Biochemist: The target is a toxin from Sulfolobales, or possibly one domain of it.

Target sequence: MLAFSPHVERHKNDISAYLKKLNCNVDPFSEEILYFLERIRGIPQIPNQRLGETERWRIILHFQCCAKIRYVIARRGDELILVTAHPDPDAEKCVEIT

Starting minibinder: QLPARLSSRERRELAELLRIVVRFYRQSPQVTGVYLILIAPGGRTEVPRRPQRSAQESDDPEEWAEYLFRKVAAALEAAAQ

The two are predicted to dock like this:
């Protein structure tokens, strides 16, 4: 149910190059990841009211290969949209939990 | 009254979120962490990294969720203003 914006297609090459540099064998758009992104809320961002968005948030996934990828999701009516996805190697952590 | 203590509703929502995260960790062993903001006023926290044990790991997702809930709730309480 997650619709892909054209921005995601433009970043797929950047993501592939980033993962290749890390020798990372991860599919950042696997069925499991997309299913998770549909069910969770992340870090709030200002929704784009011109596009009819009512919510927007980001989620950053950390992978065992040390890759970090940021996903931006927005809600427009009943539709969820993957607005963009790109490498985020400098992603901040708020709190360490051990 | 700031979030030194989560309300009953906030606790239920956090517990449900963490069950979703644990299920995701089970399905995606390459994912070691999910960075989310669980906004309590004055605080942010990352959902904890997948626990690692060398020889023994609980396969019970409810035990995982309970453990993570305690860790996250304590971190939010410590970070609250």
């Amino acid at each position: 149910m997650l619709a892909f914006s054209p921005h995601v297609e433009r970043h797929k090459n950047d993501i592939s190059a980033y993962l290749k540099k890390l020798n990372c064998n991860v599919d950042p758009f696997s069925e499991e990841i997309l299913y998770f992104l549909e069910r969770i809320r992340g870090i709030p961002q200002i929704p784009n009211q011109r596009l009819g968005e009512t919510e927007r948030w980001r989620i950053i996934l950390h992978f065992q290969c040390c890759a970090k990828i940021r996903y931006v999701i927005a809600r427009r009516g009943d539709e969820l949209i993957l607005v963009t996805a790109h490498p985020d190697p400098d992603a901040e952590k708020c709190v360490e939990i051990t | 009254q700031l979030p030194a203590r989560l309300s009953s509703r906030e606790r239920r929502e956090l517990a449900e979120l963490l069950r979703i995260v644990v299920r995701f960790y089970r399905q995606s062993p390459q994912v070691t962490g999910v960075y989310l903001i669980l906004i309590a006023p004055g605080g942010r926290t990352e959902v904890p990294r997948r626990p690692q044990r060398s020889a023994q790991e609980s396969d019970d997702p409810e035990e995982w969720a309970e453990y993570l809930f305690r860790k996250v709730a304590a971190a939010l309480e410590a970070a609250a203003q």

Structural biologist: Every structure and effect described here comes from computational prediction rather than measurement.

Biochemist: What does arginine in place of the binder's Ser28 do?

Structural biologist: This loop serine grazes target Glu32. The replacement is predicted to be damaging. No reliable pose emerges, so the cause is unclear, but a nearby opposite charge is evidently not enough.

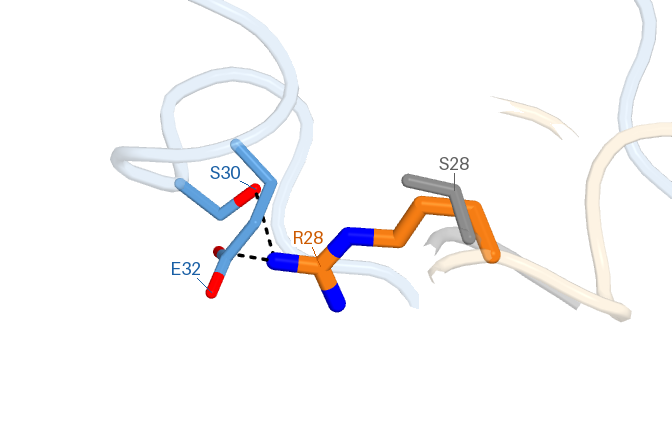
Arginine (orange) in place of Ser28 (gray), with target Ser30 and Glu32 (blue). Each close-up shows one of several predicted models, with close polar atoms joined by dashes; the text goes by what most predictions agree on, which may be fewer bonds.

Biochemist: And arginine in place of Glu46?

Structural biologist: Glu46, on the binder's second strand, brushes target His62. The change is predicted to be tolerated, without gain, and is not kept. Arginine hydrogen-bonds to target His62 and forms a salt bridge with Glu96, perhaps offset by binder Ile20 losing target Ile40.

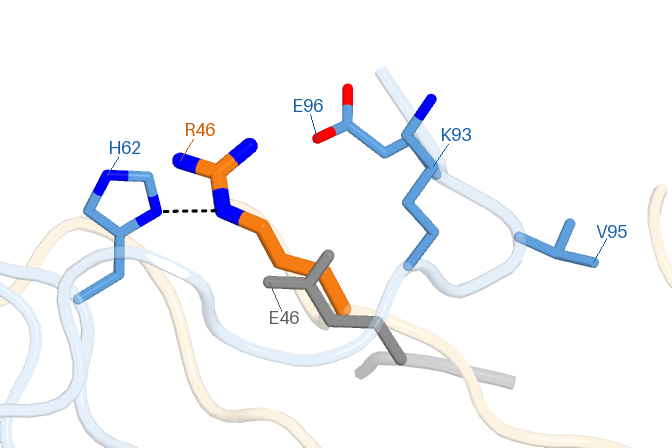
Arginine in place of Glu46, with target His62 and Glu96.

Biochemist: What about tyrosine in place of Leu36 with glutamate in place of Pro48?

Structural biologist: Leu36, on the first strand, skims target Ile40 through Ile43; Pro48, on the second, has no stable contact. The pair is predicted to be damaging. The pose becomes uncertain, and neither replacement can be singled out.

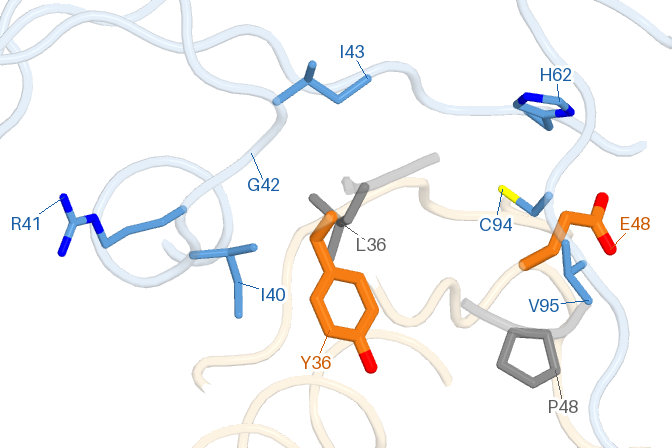
Tyrosine in place of Leu36 and glutamate in place of Pro48, with target Ile40, Ile43 and Cys94.

Biochemist: Suppose arginine in place of Ser28 comes with phenylalanine in place of Val72?

Structural biologist: Ser28 lies by target Glu32, while Val72, on the second helix, has no lasting contact. This mutant is predicted to be damaging. As with the arginine alone, no dependable pose appears.

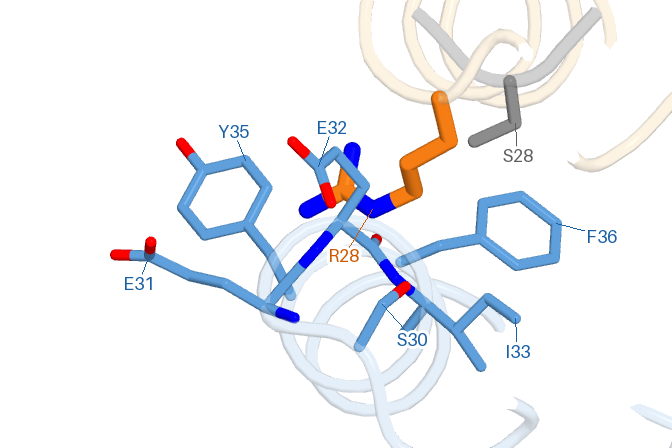
Arginine in place of Ser28, laid onto the earlier pose, with target Glu32 and Ile33.

Biochemist: How about asparagine in place of Tyr35 and isoleucine in place of Thr45?

Structural biologist: Binder Tyr35, on the first strand, rests against target Ile43 and Ile60, pairing backbones with Ile60; the binder's loop residue Thr45 has no steady partner. The changes are predicted to be tolerated but are not retained. The pose shifts, and asparagine keeps target Ile60 while hydrogen-bonding to His62, possibly compensating for the lost ring.

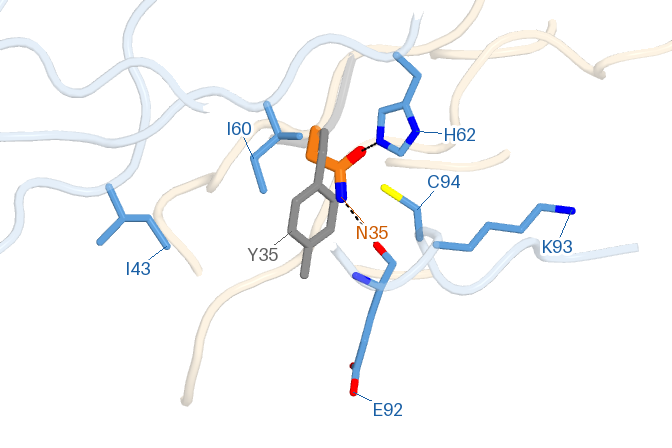
Asparagine in place of binder Tyr35, with target Ile43, Ile60 and His62.

Biochemist: And alanine in place of Thr32?

Structural biologist: This first-strand threonine hydrogen-bonds to the backbone of target His62 and lies against Phe63 and Gln64. Alanine is predicted to be advantageous, giving the best design so far. It gives up the side-chain hydrogen bond, keeps the backbone pairing and adds packing against His62, suggesting that a smaller residue fits more snugly.

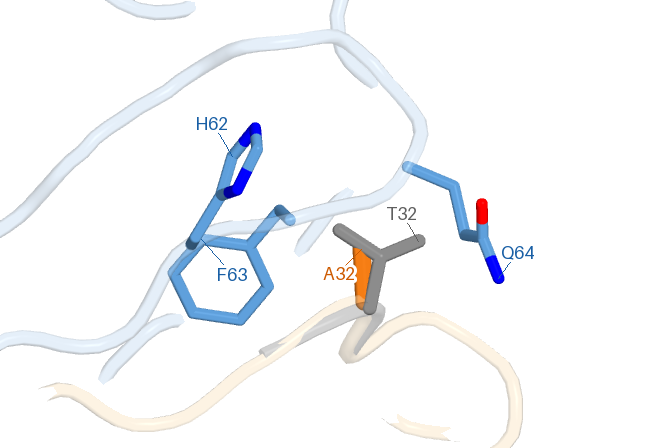
Alanine in place of Thr32, with target His62, Phe63 and Gln64.

Biochemist: What of leucine in place of Phe24 with isoleucine in place of Pro51?

Structural biologist: Phe24, on the first helix, contacts target Ile33, Phe36 and Leu61; Pro51, on the binder's second strand, has no regular partner. The pair is predicted to be advantageous and carries forward. Leucine keeps target Ile33 and Phe36, and in a shifted pose binder Arg23 and Arg50 hydrogen-bond to target Tyr35 and His62, respectively. Less bulk may let the helix settle differently.

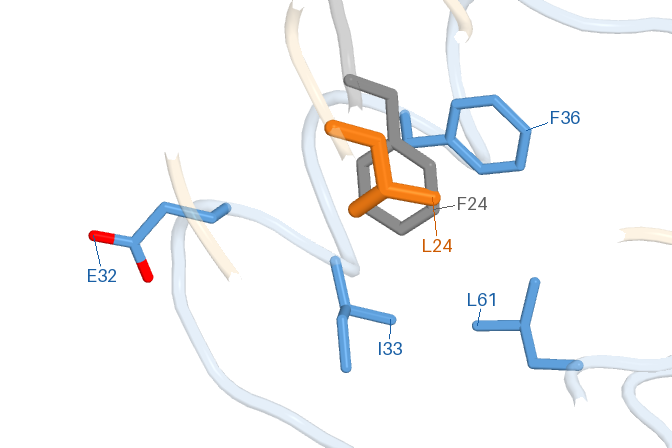
Leucine in place of Phe24, with target Ile33, Phe36 and Leu61.

Biochemist: Take phenylalanine in place of Leu24, asparagine in place of Gln27, histidine in place of Ser28 and glycine in place of Tyr35.

Structural biologist: Leu24 meets target Ile33 and Phe36, binder Gln27 and Ser28 border target Glu32, and binder Tyr35 covers target Ile60, His62 and Cys94. The combination is predicted to be severely damaging. No credible pose remains; glycine might loosen the strand, though its effect is not isolated.

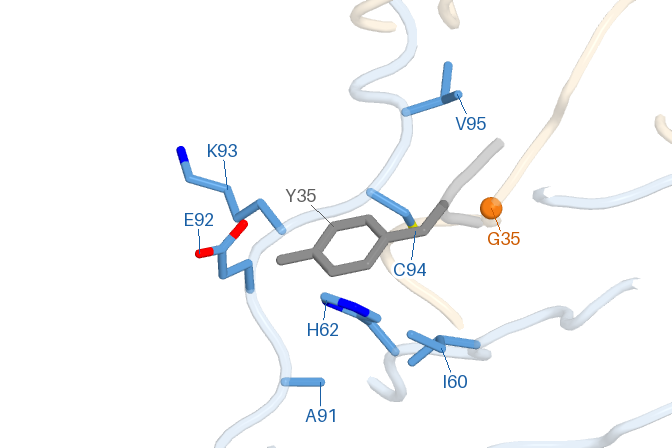
Glycine in place of binder Tyr35, with target Ile60, His62 and Cys94.

Biochemist: And phenylalanine in place of Leu24, glycine in place of Ser28, proline in place of Ile39 and glutamate in place of Arg50?

Structural biologist: Leu24 and Ser28 adjoin target Ile33, first-strand Ile39 has no stable contact, and Arg50 hydrogen-bonds to target His62. This mutant is predicted to be highly damaging. Without a trustworthy pose, added bulk, backbone disruption and charge reversal all remain possible causes.

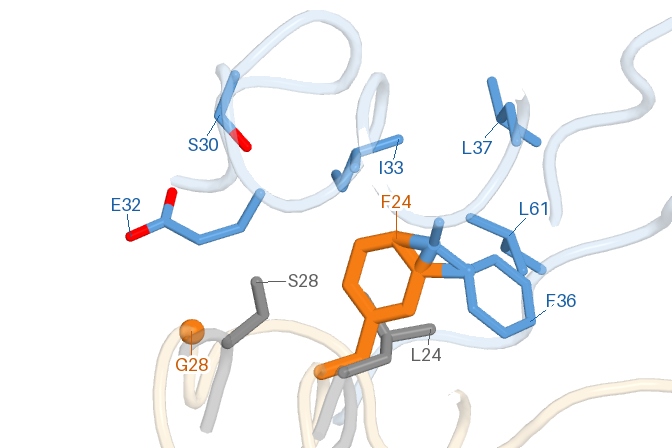
Phenylalanine in place of Leu24 and glycine in place of Ser28, with target Glu32, Ile33 and Phe36.

Biochemist: What does phenylalanine in place of Leu24 do alone?

Structural biologist: Leucine sits against target Ile33 and Phe36. Restoring the ring is predicted to be damaging. It additionally reaches target Glu32 and Leu61, but binder Arg23 loses its hydrogen bond to target Tyr35. Extra bulk may disturb neighboring contacts.

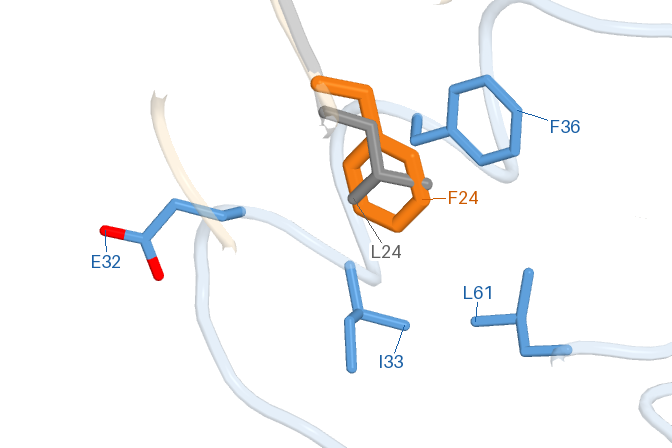
Phenylalanine in place of Leu24, with target Glu32, Ile33, Phe36 and Leu61.

Biochemist: And tyrosine in place of Arg50?

Structural biologist: Arg50 leans on target His62 and hydrogen-bonds to it. Tyrosine is predicted to be damaging. It touches target His62, Lys93 and Glu96 and pairs backbones with Val95 and Ile97, yet these gains may not replace arginine's hydrogen bond and positive charge.

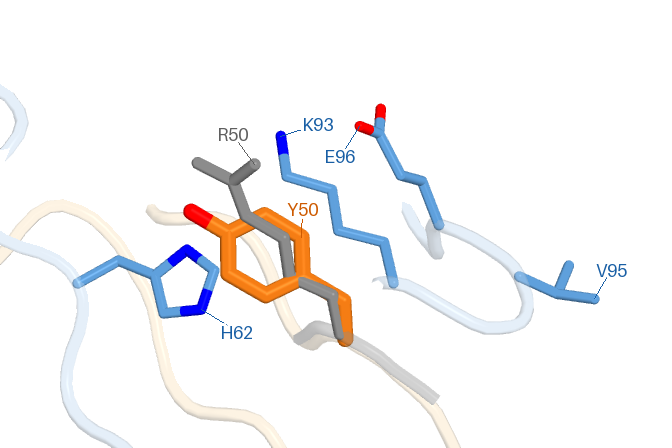
Tyrosine in place of Arg50, with target His62, Lys93 and Glu96.

Biochemist: How does alanine in place of Ile20 fare?

Structural biologist: Ile20, on the first helix, nestles against target Phe36, Arg39 and Ile40. Shortening it is predicted to be damaging. Alanine reaches only Ile40, probably leaving the hydrophobic patch underfilled, and binder Arg50 loses its hydrogen bond to target His62.

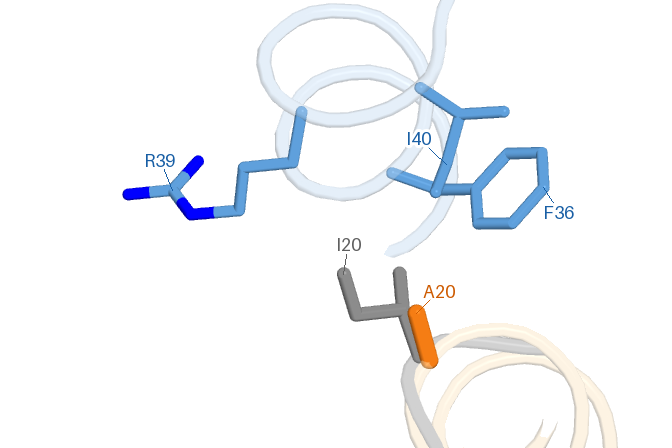
Alanine in place of Ile20, with target Phe36, Arg39 and Ile40.

Biochemist: What about tryptophan in place of Tyr35?

Structural biologist: The binder's tyrosine contacts target Ile60, His62 and Cys94. Tryptophan is predicted to be damaging. It keeps those partners, touches target Glu92 and hydrogen-bonds to His62 and the Ala91 backbone, so the contacts do not explain the result.

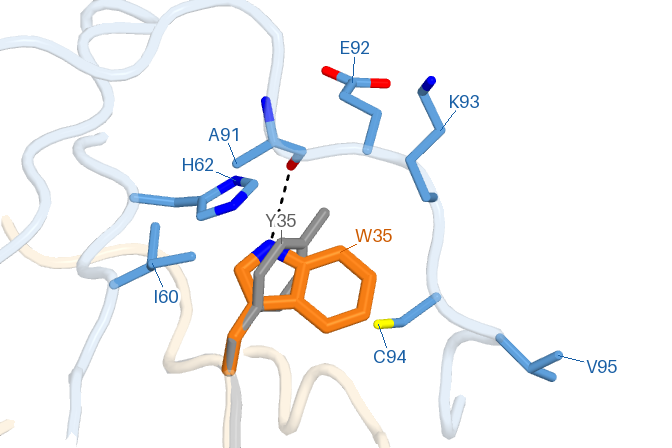
Tryptophan in place of binder Tyr35, with target His62, Ala91 and Glu92.

Biochemist: Consider alanine in place of Gln27, glutamate in place of Tyr35, methionine in place of Arg49 and glutamate in place of Lys71.

Structural biologist: First-helix Gln27 meets target Glu32, binder Tyr35 covers target Ile60, His62 and Cys94, second-strand Arg49 grazes target Thr98, and second-helix Lys71 has no steady partner. Together the replacements are predicted to be advantageous, making this the best design so far. Ala27 keeps target Glu32, while Met49 and Glu71 lack stable contacts. Glu35 keeps target Ile60 and hydrogen-bonds to His62, which may help, although credit cannot be assigned.

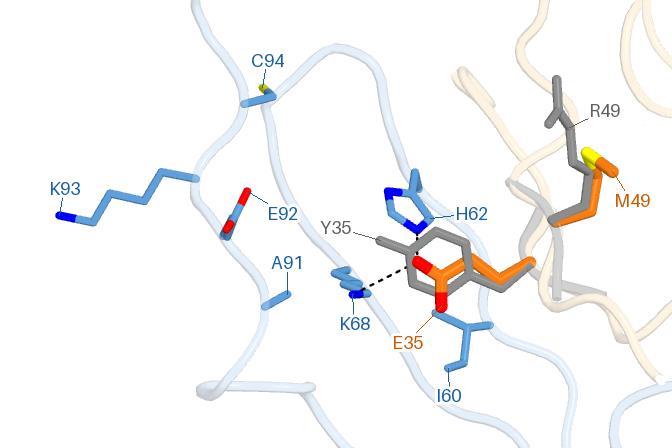
Glutamate in place of binder Tyr35 and methionine in place of Arg49, with target Ile60 and His62.

Biochemist: And phenylalanine in place of Leu24 in this background?

Structural biologist: Leucine still contacts target Ile33 and Phe36. Here the replacement is predicted to be severely damaging. No convincing pose survives, suggesting even less room for the ring.

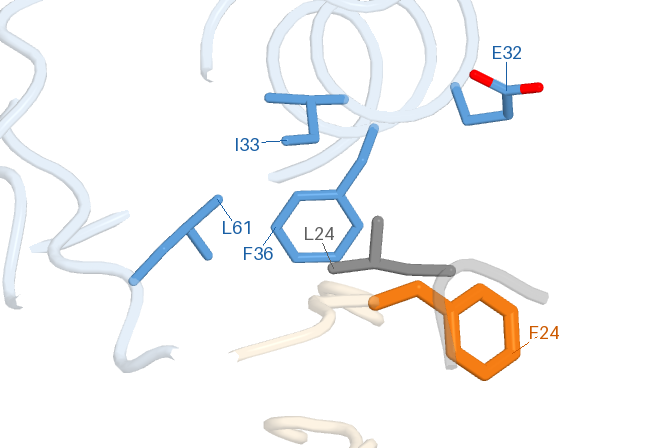
Phenylalanine in place of Leu24, laid onto the earlier pose, with target Ile33 and Phe36.

Biochemist: What happens with proline in place of Ile37?

Structural biologist: This first-strand isoleucine rests on target Ile43. Proline is predicted to be advantageous and is kept. It only skims target Ile43, Gln45 and Arg58, while binder Arg50 gains packing against target Glu96. Local contacts hardly explain the benefit; perhaps proline favors a useful backbone shape.

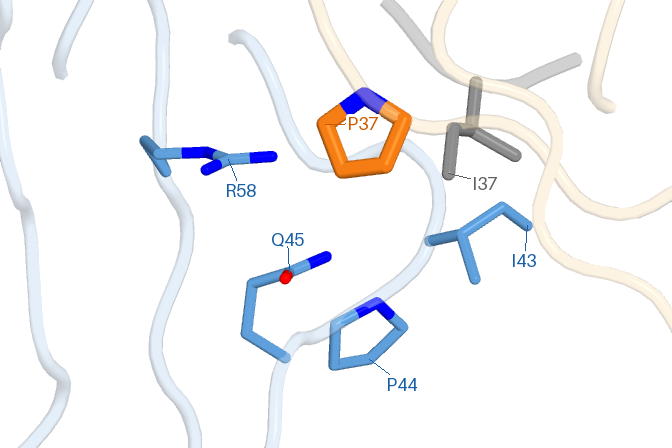
Proline in place of Ile37, with target Ile43, Gln45 and Arg58.

Biochemist: How about glycine in place of Arg23, alanine in place of Val31, phenylalanine in place of Leu38 and alanine in place of Arg50?

Structural biologist: First-helix Arg23 hydrogen-bonds to target Tyr35, loop residue Val31 meets target Phe63, and first-strand Leu38 brushes target Ile43. Arg50 now pairs backbones with target Val95 and Ile97 and forms a salt bridge with Glu96. The set is predicted to be strongly damaging. The new residues make faint contacts at most, so several losses probably add up.

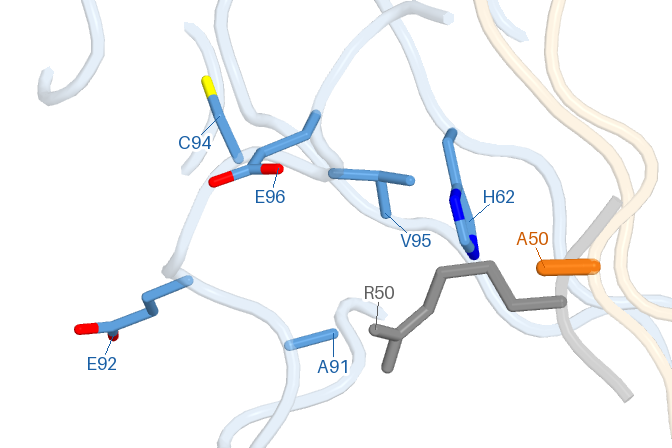
Alanine in place of Arg50, with target His62, Val95 and Glu96.

Biochemist: And glutamine in place of Pro29?

Structural biologist: This loop proline just reaches target Gln64. Glutamine is predicted to be tolerated, with no gain, and is not kept. Its contact is equally faint, consistent with a peripheral position.

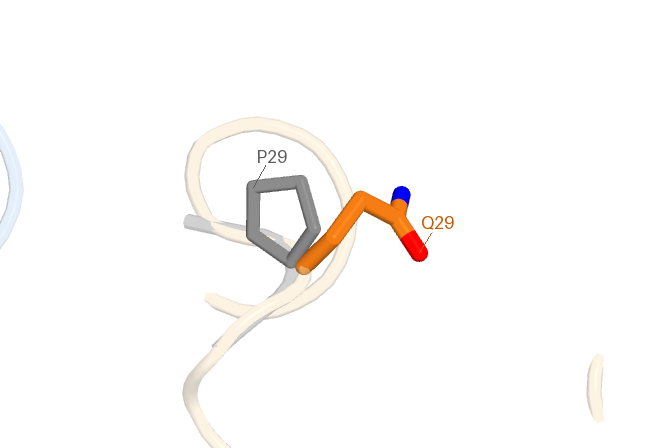
Glutamine in place of Pro29, with no target residue close enough to show.

Biochemist: Which design is best overall?

Structural biologist: The one carrying Leu24, Ala27, Ala32, Glu35, Pro37, Met49, Ile51 and Glu71, a combination predicted to be highly advantageous over the start.

Its sequence: QLPARLSSRERRELAELLRIVVRLYRASPQVAGVELPLIAPGGRTEVPMRIQRSAQESDDPEEWAEYLFREVAAALEAAAQ

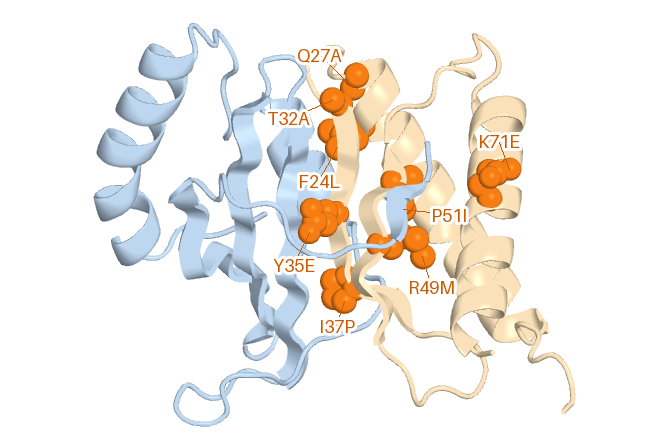
The final complex, with the target pale blue, the binder pale orange and changed side chains as orange spheres.

Biochemist: What does this target want from a binder?

Structural biologist: The predictions favor a helix whose Leu17, Ile20 and Leu24 cover the hydrophobic target residues Ile33, Phe36 and Ile40, with binder Arg23 reaching target Tyr35. They also favor two strands pairing with the target's backbone. The first runs along target Ile60 and His62, preferring a small alanine at binder position 32 and accepting a polar side chain at 35, with proline at 37. The second follows target Val95 and Ile97, placing the positive Arg50 beside target Glu96.

In the binder, the predictions argue against alanine at 20, arginine at 28, tryptophan at 35, tyrosine at 50 and restoring phenylalanine at 24. Those three aromatic replacements can each touch more of the target and still fare worse, so fit appears to matter more than bulk.